# Side-chain swaps in a minibinder for a lipocalin-like protein

The target was the lipocalin-like domain-containing protein from Streptomyces alkaliterrae.

Target sequence: MSWAFDAFVKGRWTVESTTPGKSTLKGTVTVMADGGGNGGFTLVWAREGAPITWSGGYLLRGGHLRIDMHQAPTGMERLTGGEALTVPKEVEEGASLVLPWQPPGHRDTGDGQRLNVTYRNNVLHIVHTERNGSESVHVCTRAT

Starting binder: EYDIYDILSRFFFSNPHVYDLVLEFLQRYGQLSDEEKKELLREMEKYADDPDALEQFLKDYLNA

The two are predicted to dock like this:
Amino acid sequence: MSWAFDAFVKGRWTVESTTPGKSTLKGTVTVMADGGGNGGFTLVWAREGAPITWSGGYLLRGGHLRIDMHQAPTGMERLTGGEALTVPKEVEEGASLVLPWQPPGHRDTGDGQRLNVTYRNNVLHIVHTERNGSESVHVCTRAT
Amino acid sequence: EYDIYDILSRFFFSNPHVYDLVLEFLQRYGQLSDEEKKELLREMEKYADDPDALEQFLKDYLNA
């Protein structure tokens, strides 16, 4: 079974993010795709205090994905930016990919940053490796 | 050339657990003079690629 990339990401996802030595964060990502390579997203991280909310848009053209973060969390309105990725045209069940990743802030931190992405049994598993070798794990499942 | 918001955006985006730290820093940063901001940026650039070191730098700065 395969999906076009924007059809694959569309909808609501639950996310659990774990960084070594830190608490696990739980959140949701809602992706609203228009089917023509444009869309929006809202990311919400749950916490004891107020939730942390980011939102923005994306544009996909020919396997090139641009993400723009338009609404930073309250008090952080200056923390906005964009990034671009090369992504597959289609996602298949059992996919295993390595994607180079540029974090927001427009600085190239070297070729040591990457996303190791697998999709199997409705679980999207992302390992983000920092340039210093530190890993964060993001486990995403579709919300019902 | 680095912008302080570029450094912090990258840091926070990869490390959402530091939300309160970054929020407190931004509140203090907004009260600094232009010269103080320039000096602080030069120090923070040293840690832009090391999120653990940057986290510690911000904690130390806010406790000074």

All structures and outcomes here were computed, with predicted interfaces standing in for binding measurements.

## Helix 2 and the target's strands

The first trial, H17->F, scored about level with the starting design. The binder's histidine had rested against the target's K22, and phenylalanine also reached target T19 and L25. The broader contact brought no clear benefit, so the starting design remained the current lead.

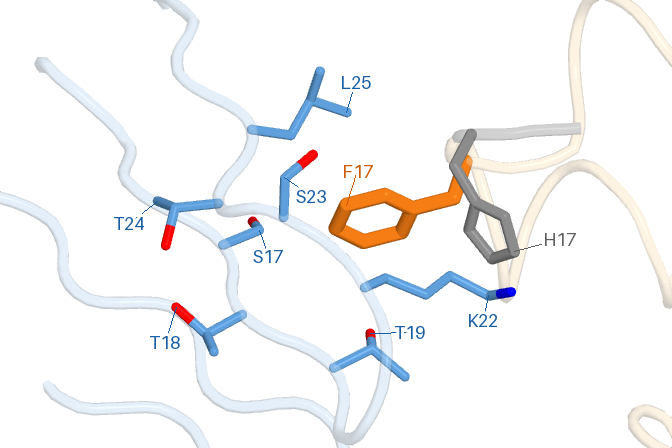
Binder swap H17->F near target T19, K22 and L25, with the old side chain gray, the new one orange and target residues blue. In every panel, a dashed line is a polar contact in that particular model; the text goes by what most predictions agree on, which may be fewer bonds.

Trial 2 combined N15->L and P51->S, and predicted binding was far stronger. In helix 2, N15 had lacked a steady partner, whereas leucine lay against the target's hydrophobic W54 and L79. In helix 4, proline had simply leaned on target E130, while serine hydrogen-bonded to it through both backbone and side chain. The whole binder shifted too: its F12 left target W54 and M76 for I67, and its R10 formed a salt bridge with target D111. Either swap could have driven the gain, and both entered the current lead.

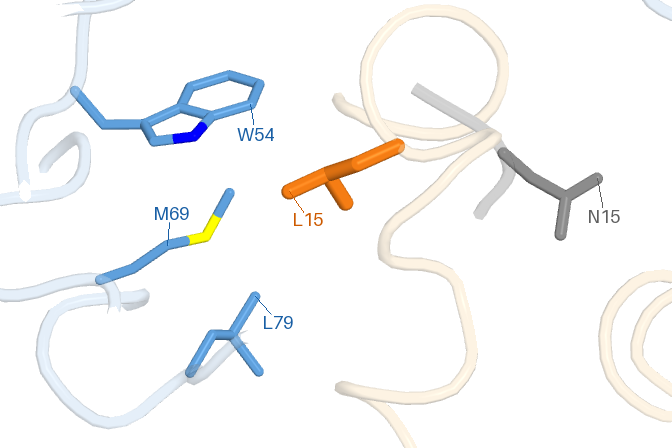
Binder swap N15->L with target W54, M69 and L79.

With F13->N, trial 3 scored below the current lead. The binder's phenylalanine had nestled among target W101, L115, H128 and H138. Asparagine made hydrogen bonds to target H128, E130, S136 and H138, but gave up W101 and L115. Polar groups must shed water to pair up, so the new bonds probably could not repay the loss of a buried ring.

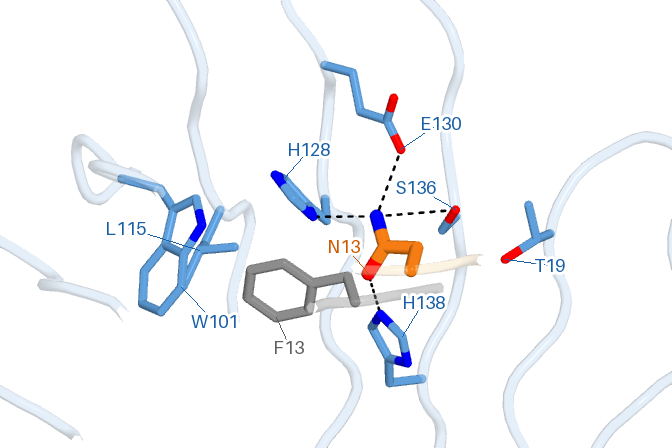
Binder swap F13->N with target W101, L115, H128, S136 and H138.

Trial 4 brought together P16->L, H17->F, Y19->F and L26->Y, and scored far below the current lead. Along helix 2, P16 had touched target L25, W45 and W54, H17 had met K22 and L25, Y19 had spanned R47, I52, P73 and M76, and L26 had also met M76. The variant could not be placed reliably, leaving no new contacts to identify a cause.

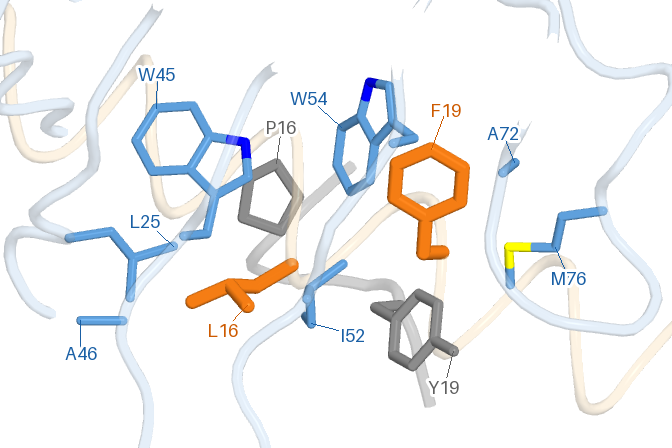
Binder swaps Y19->F and P16->L, laid onto the earlier design's pose, with target L25, W45, I52 and M76.

Trial 5 tried H17->F alone again, and predicted binding was stronger. Histidine had covered target K22 and L25, and phenylalanine extended this to S17, T18 and T19. The shifted pose may have offered the nonpolar ring a better resting place than in trial 1, a reminder that a swap's value depends on its surroundings. F17 joined the current lead.

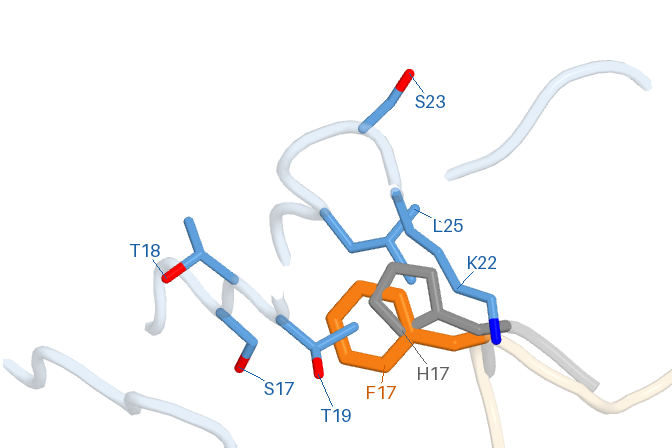
Binder swap H17->F with target S17, T18, T19, K22 and L25.

## Helices 1 and 2 against the target's loops

Predicted binding was far weaker in trial 6, which made Y5->E, L8->Y, S9->I and P16->F. In helix 1, Y5 had lain along target R78 and L79, L8 had grazed L79, and S9 had hydrogen-bonded to the backbone of T80. Binder P16 had sat against target L25 and W45. Isoleucine lacks serine's hydroxyl, and the new rings may have crowded the interface, but no trustworthy arrangement emerged to check either idea.

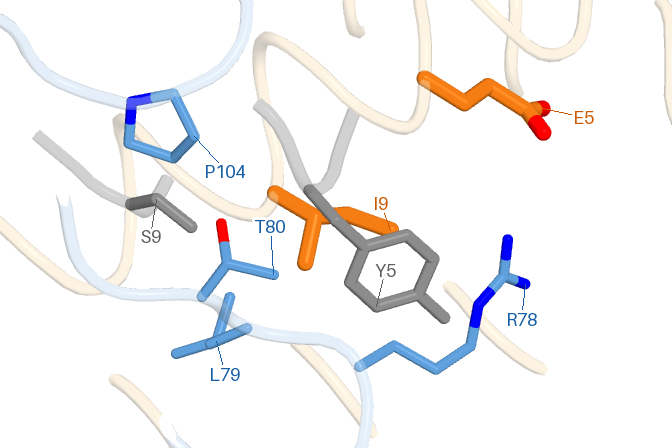
Binder swaps S9->I and Y5->E, laid onto the earlier design's pose, with target R78, L79, T80 and P104.

The swaps L8->V, D20->L, L26->D and E55->G left trial 7 far below the current lead. They removed the salt bridges from binder D20 to target R47 and from binder E55 to target K22. They also put a charge where L26 had met the target's nonpolar M76, and shortened L8 beside target L79. These were plausible costs, though the binder's placement was too uncertain to separate them.

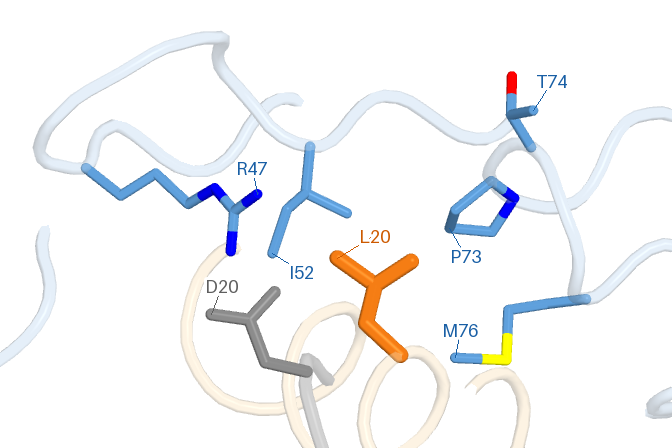
Binder swap D20->L, laid onto the earlier design's pose, with target R47, I52 and P73.

Trial 8, with I4->V, D6->R, L15->S and Y19->F, also scored far below the current lead. Binder position 4 had no stable contact either way, and position 6 stayed beside target G105. Serine at 15 still touched target W54, but offered much less nonpolar surface. Phenylalanine at 19 gained target W54 while losing R47 and the tyrosine's hydrogen bond to the T74 backbone. The changes at 15 and 19 were the likelier causes, although neither was isolated.

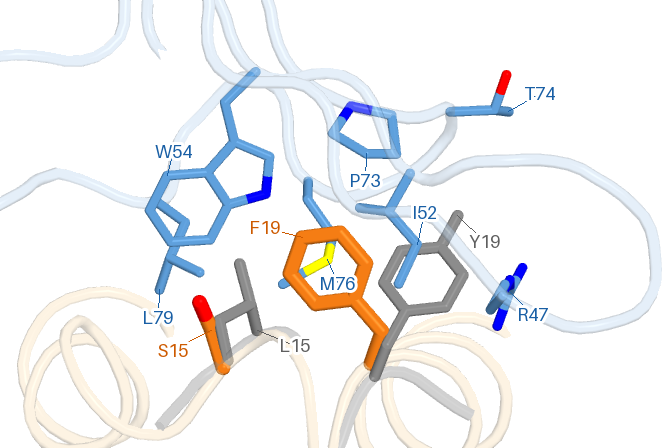
Binder swaps Y19->F and L15->S with target R47, I52, W54, T74 and M76.

For D6->E and S14->K, trial 9 gave stronger predicted binding. Aspartate had touched only target G105, and the longer glutamate added P104. Serine 14 had no regular partner, while lysine reached target S134 with a hydrogen bond. Extra reach may have helped at either position, even as binder R10 traded a salt bridge with target E130 for contact with P103. Both swaps were carried forward.

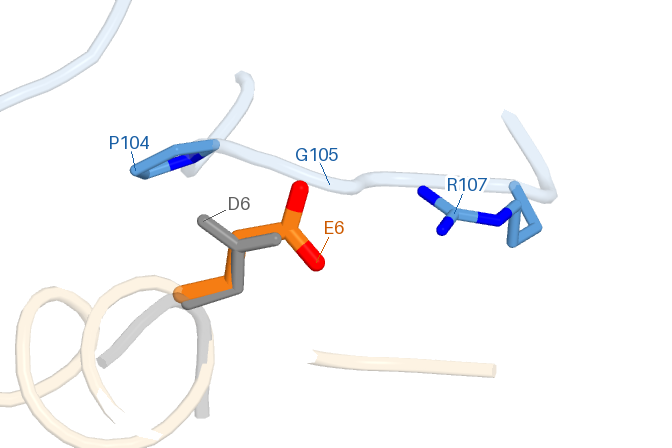
Binder swap D6->E with target P104, G105 and R107.

Trial 10 made E6->R, P16->L, F17->H and D20->E, and fell below the current lead. Arginine at 6 lost target P104, and leucine at 16 exchanged target L25 for I52 and W54. Glutamate at 20 preserved the bridge to target R47. Histidine at 17 kept the phenylalanine's neighbours and added hydrogen bonds to target T19 and the backbones of S17 and S23. Its return may have undone the gain of trial 5, but binder K14 also lost its bond to target S134.

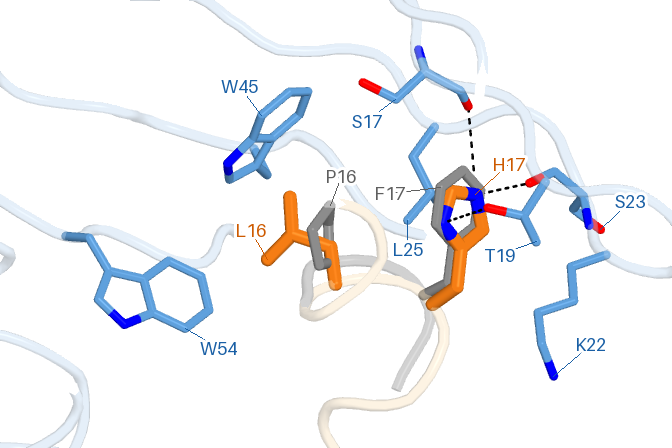
Binder swaps F17->H and P16->L with target S17, T19, K22, L25, W45 and W54.

## Around the target's E130 and D111

Pairing L8->R with D50->L in trial 11 made predicted binding far weaker. Binder L8 had only brushed target L79, and D50, in a loop, had sat near the like-charged target E130. Removing that repulsion might have been expected to help, yet the variant had no dependable position on the target. The old contacts did not explain so large a drop.

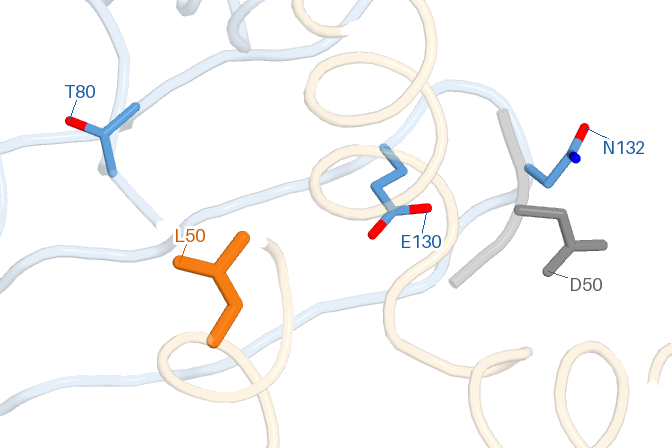
Binder swap D50->L, laid onto the earlier design's pose, with target T80, E130 and N132.

Trial 12 combined Y5->S, D20->E, D49->K and D52->N, with essentially unchanged predicted binding. Serine at 5 kept target R78 but lost L79, and glutamate at 20 again bridged to target R47. Lysine at 49 removed a like-charge pairing with target D111, yet hardly reached D111 or E130. Asparagine at 52 lost the hydrogen bond to target S134. Small gains and losses may have cancelled, and the current lead stayed.

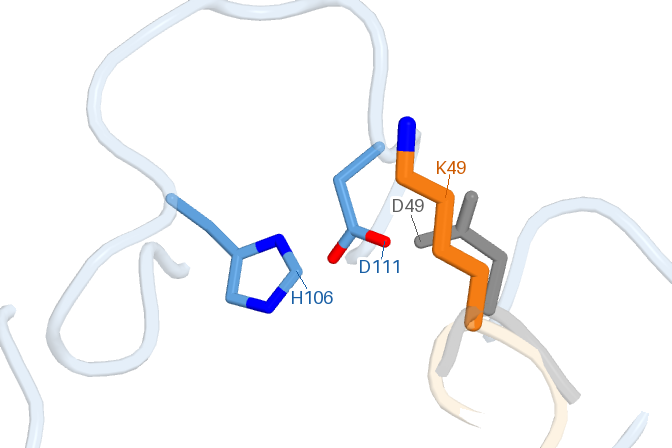
Binder swap D49->K with target H106 and D111.

## The pocket by W54 and its rim

Trial 13 introduced F11->Y, F12->W, L23->K and D52->A, and scored above the current lead. Binder F12 had contacted target I67, M69, G81 and W101. Tryptophan let go of W101 but added L43, W54 and T80, apparently filling this largely hydrophobic pocket more fully. Tyrosine at 11 met target E130, where phenylalanine had no lasting contact, and binder K14 gained a salt bridge to the same residue. Meanwhile K23 retained little of leucine's contact with target M76, and A52 gave up the bond to target S134. Tryptophan was a plausible contributor, but all four swaps passed into the current lead together.

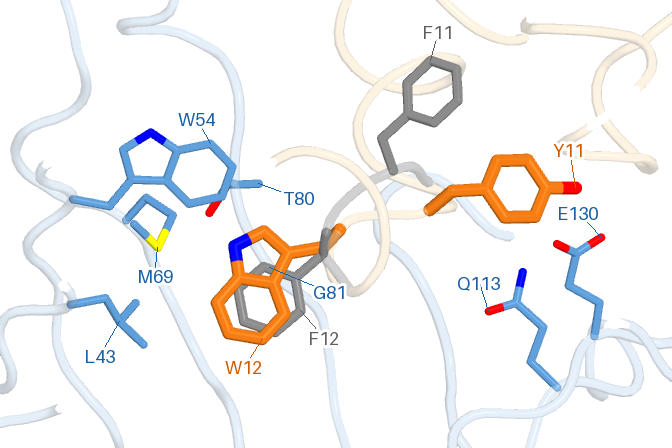
Binder swaps F12->W and F11->Y with target L43, W54, M69, T80, G81 and E130.

The single swap D49->Q in trial 14 scored on a par with the current lead. Aspartate had just skimmed target E130, and glutamine had no consistent partner. This binder loop position seemed to contribute little, and D49 was kept.

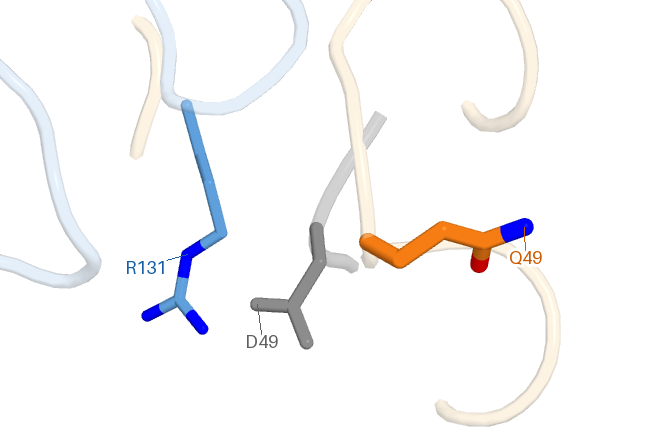
Binder swap D49->Q with target R131.

W12->R and L26->F put trial 15 far below the current lead. Arginine touched target T80, G81 and W101 and hydrogen-bonded to the G81 backbone, but abandoned L43, W54, I67 and M69. Phenylalanine at 26 kept target M76 and added L79. Vacating the hydrophobic pocket while bringing a charge to it was the more likely cost.

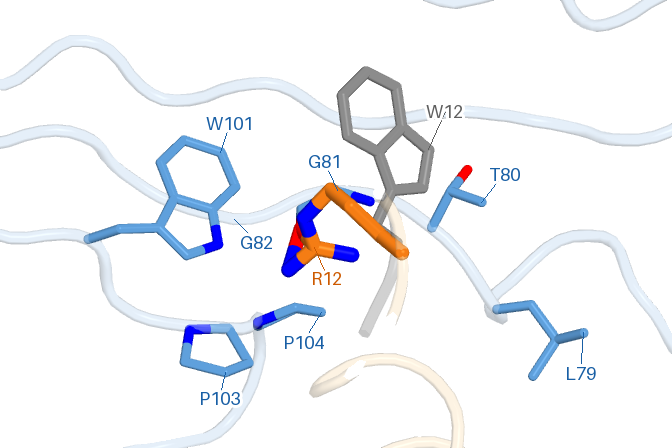
Binder swap W12->R with target T80, G81 and W101.

Predicted binding weakened in trial 16, with Y5->R alone. Tyrosine had lain against target R78 and L79, whereas arginine made only glancing contact with E77, R78 and L79. The salt bridge from binder D3 to target R78 disappeared, as did the contact of binder L8 with target L79. Since serine had been tolerated here among the swaps of trial 12, the trouble may have been a positive charge beside R78 as much as the missing ring.

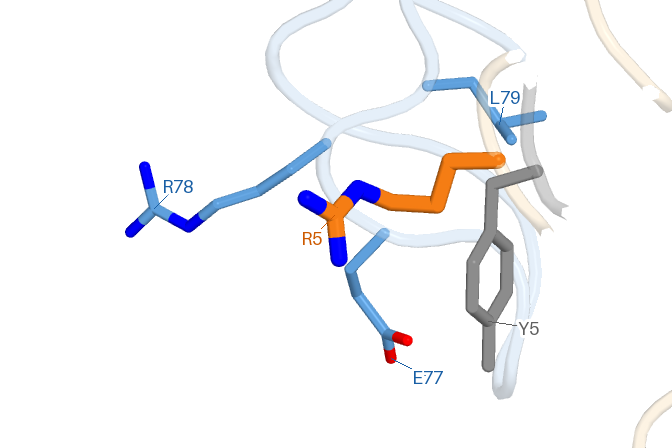
Binder swap Y5->R with target E77, R78 and L79.

Trial 17, R10->N with W12->S, scored below the current lead. Binder R10 had rested on target P103, bridged to D111 and bonded through its backbone to Q113, while asparagine scarcely reached P103 and Q113. Serine at 12 hydrogen-bonded to target W101 but lost the tryptophan's pocket contacts. Either shortening could have accounted for the decline.

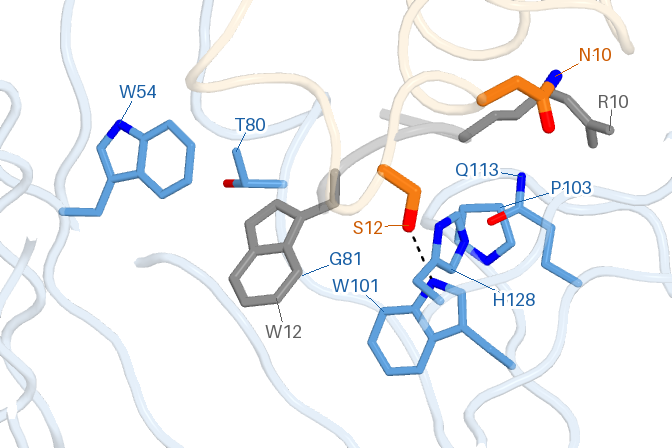
Binder swaps W12->S and R10->N with target W54, W101, P103 and Q113.

In trial 18, Y5->D, S9->R, W12->N and V18->F gave far weaker predicted binding. Aspartate at 5 kept target R78 and L79 and formed a salt bridge to R78, while binder D3 lost its own. Arginine at 9 replaced serine's bond to the target T80 backbone with backbone bonds to R78 and P104. Phenylalanine at 18 firmed up a faint contact with target K22. Asparagine at 12 bonded to target G81 and W101 but left the hydrophobic pocket walls uncovered, a loss the new polar contacts probably could not offset.

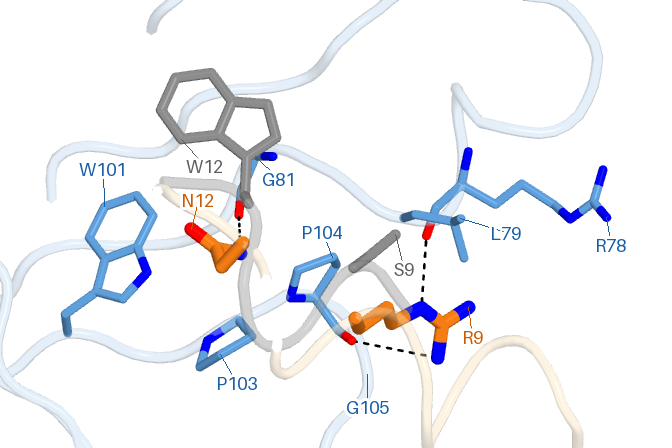
Binder swaps W12->N and S9->R with target R78, L79, G81, W101 and P104.

## The interface as a whole

The best design came from trial 13, with a confidently modelled interface and far stronger predicted binding than the start. It carried D6->E, F11->Y, F12->W, S14->K, N15->L, H17->F, L23->K, P51->S and D52->A.

Final binder: EYDIYEILSRYWFKLPFVYDLVKEFLQRYGQLSDEEKKELLREMEKYADDSAALEQFLKDYLNA

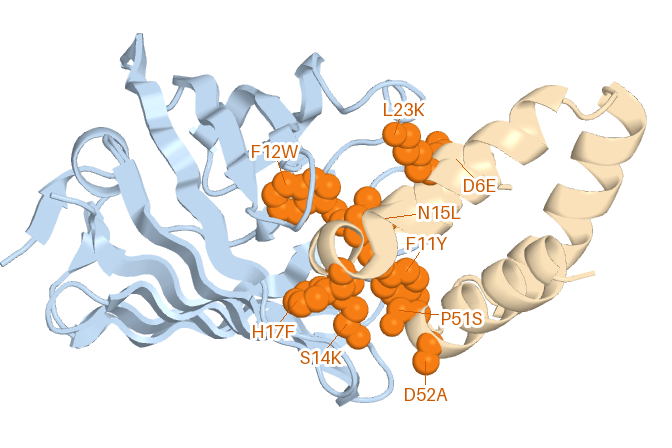
The final complex, with the target pale blue, the binder pale orange and side chains that differ from the start shown as orange spheres.

The predictions favored large nonpolar side chains on the binder's helix 2. The clearest cases, each tested alone, were F13 against target W101 and L115, and F17 across target S17, T18, T19, K22 and L25 in the shifted pose. Combined swaps supported W12 in the pocket of target L43, W54, I67 and M69, with binder L15 beside W54. The best design also kept P16 against target W45, and Y19, V22 and L26 around target M76.

Around that core, the favored design matched charges: binder D3 with target R78, R10 with D111, K14 with E130, D20 with R47 and E55 with K22. Binder S9 and S51 supplied hydrogen bonds to target T80 and E130, while position 49 tolerated change.

The predictions disfavored arginine at binder position 5, and every variant with a polar or charged residue at 12 or 13 scored below its lead. At those two positions, nonpolar bulk appeared to be worth more than new hydrogen bonds.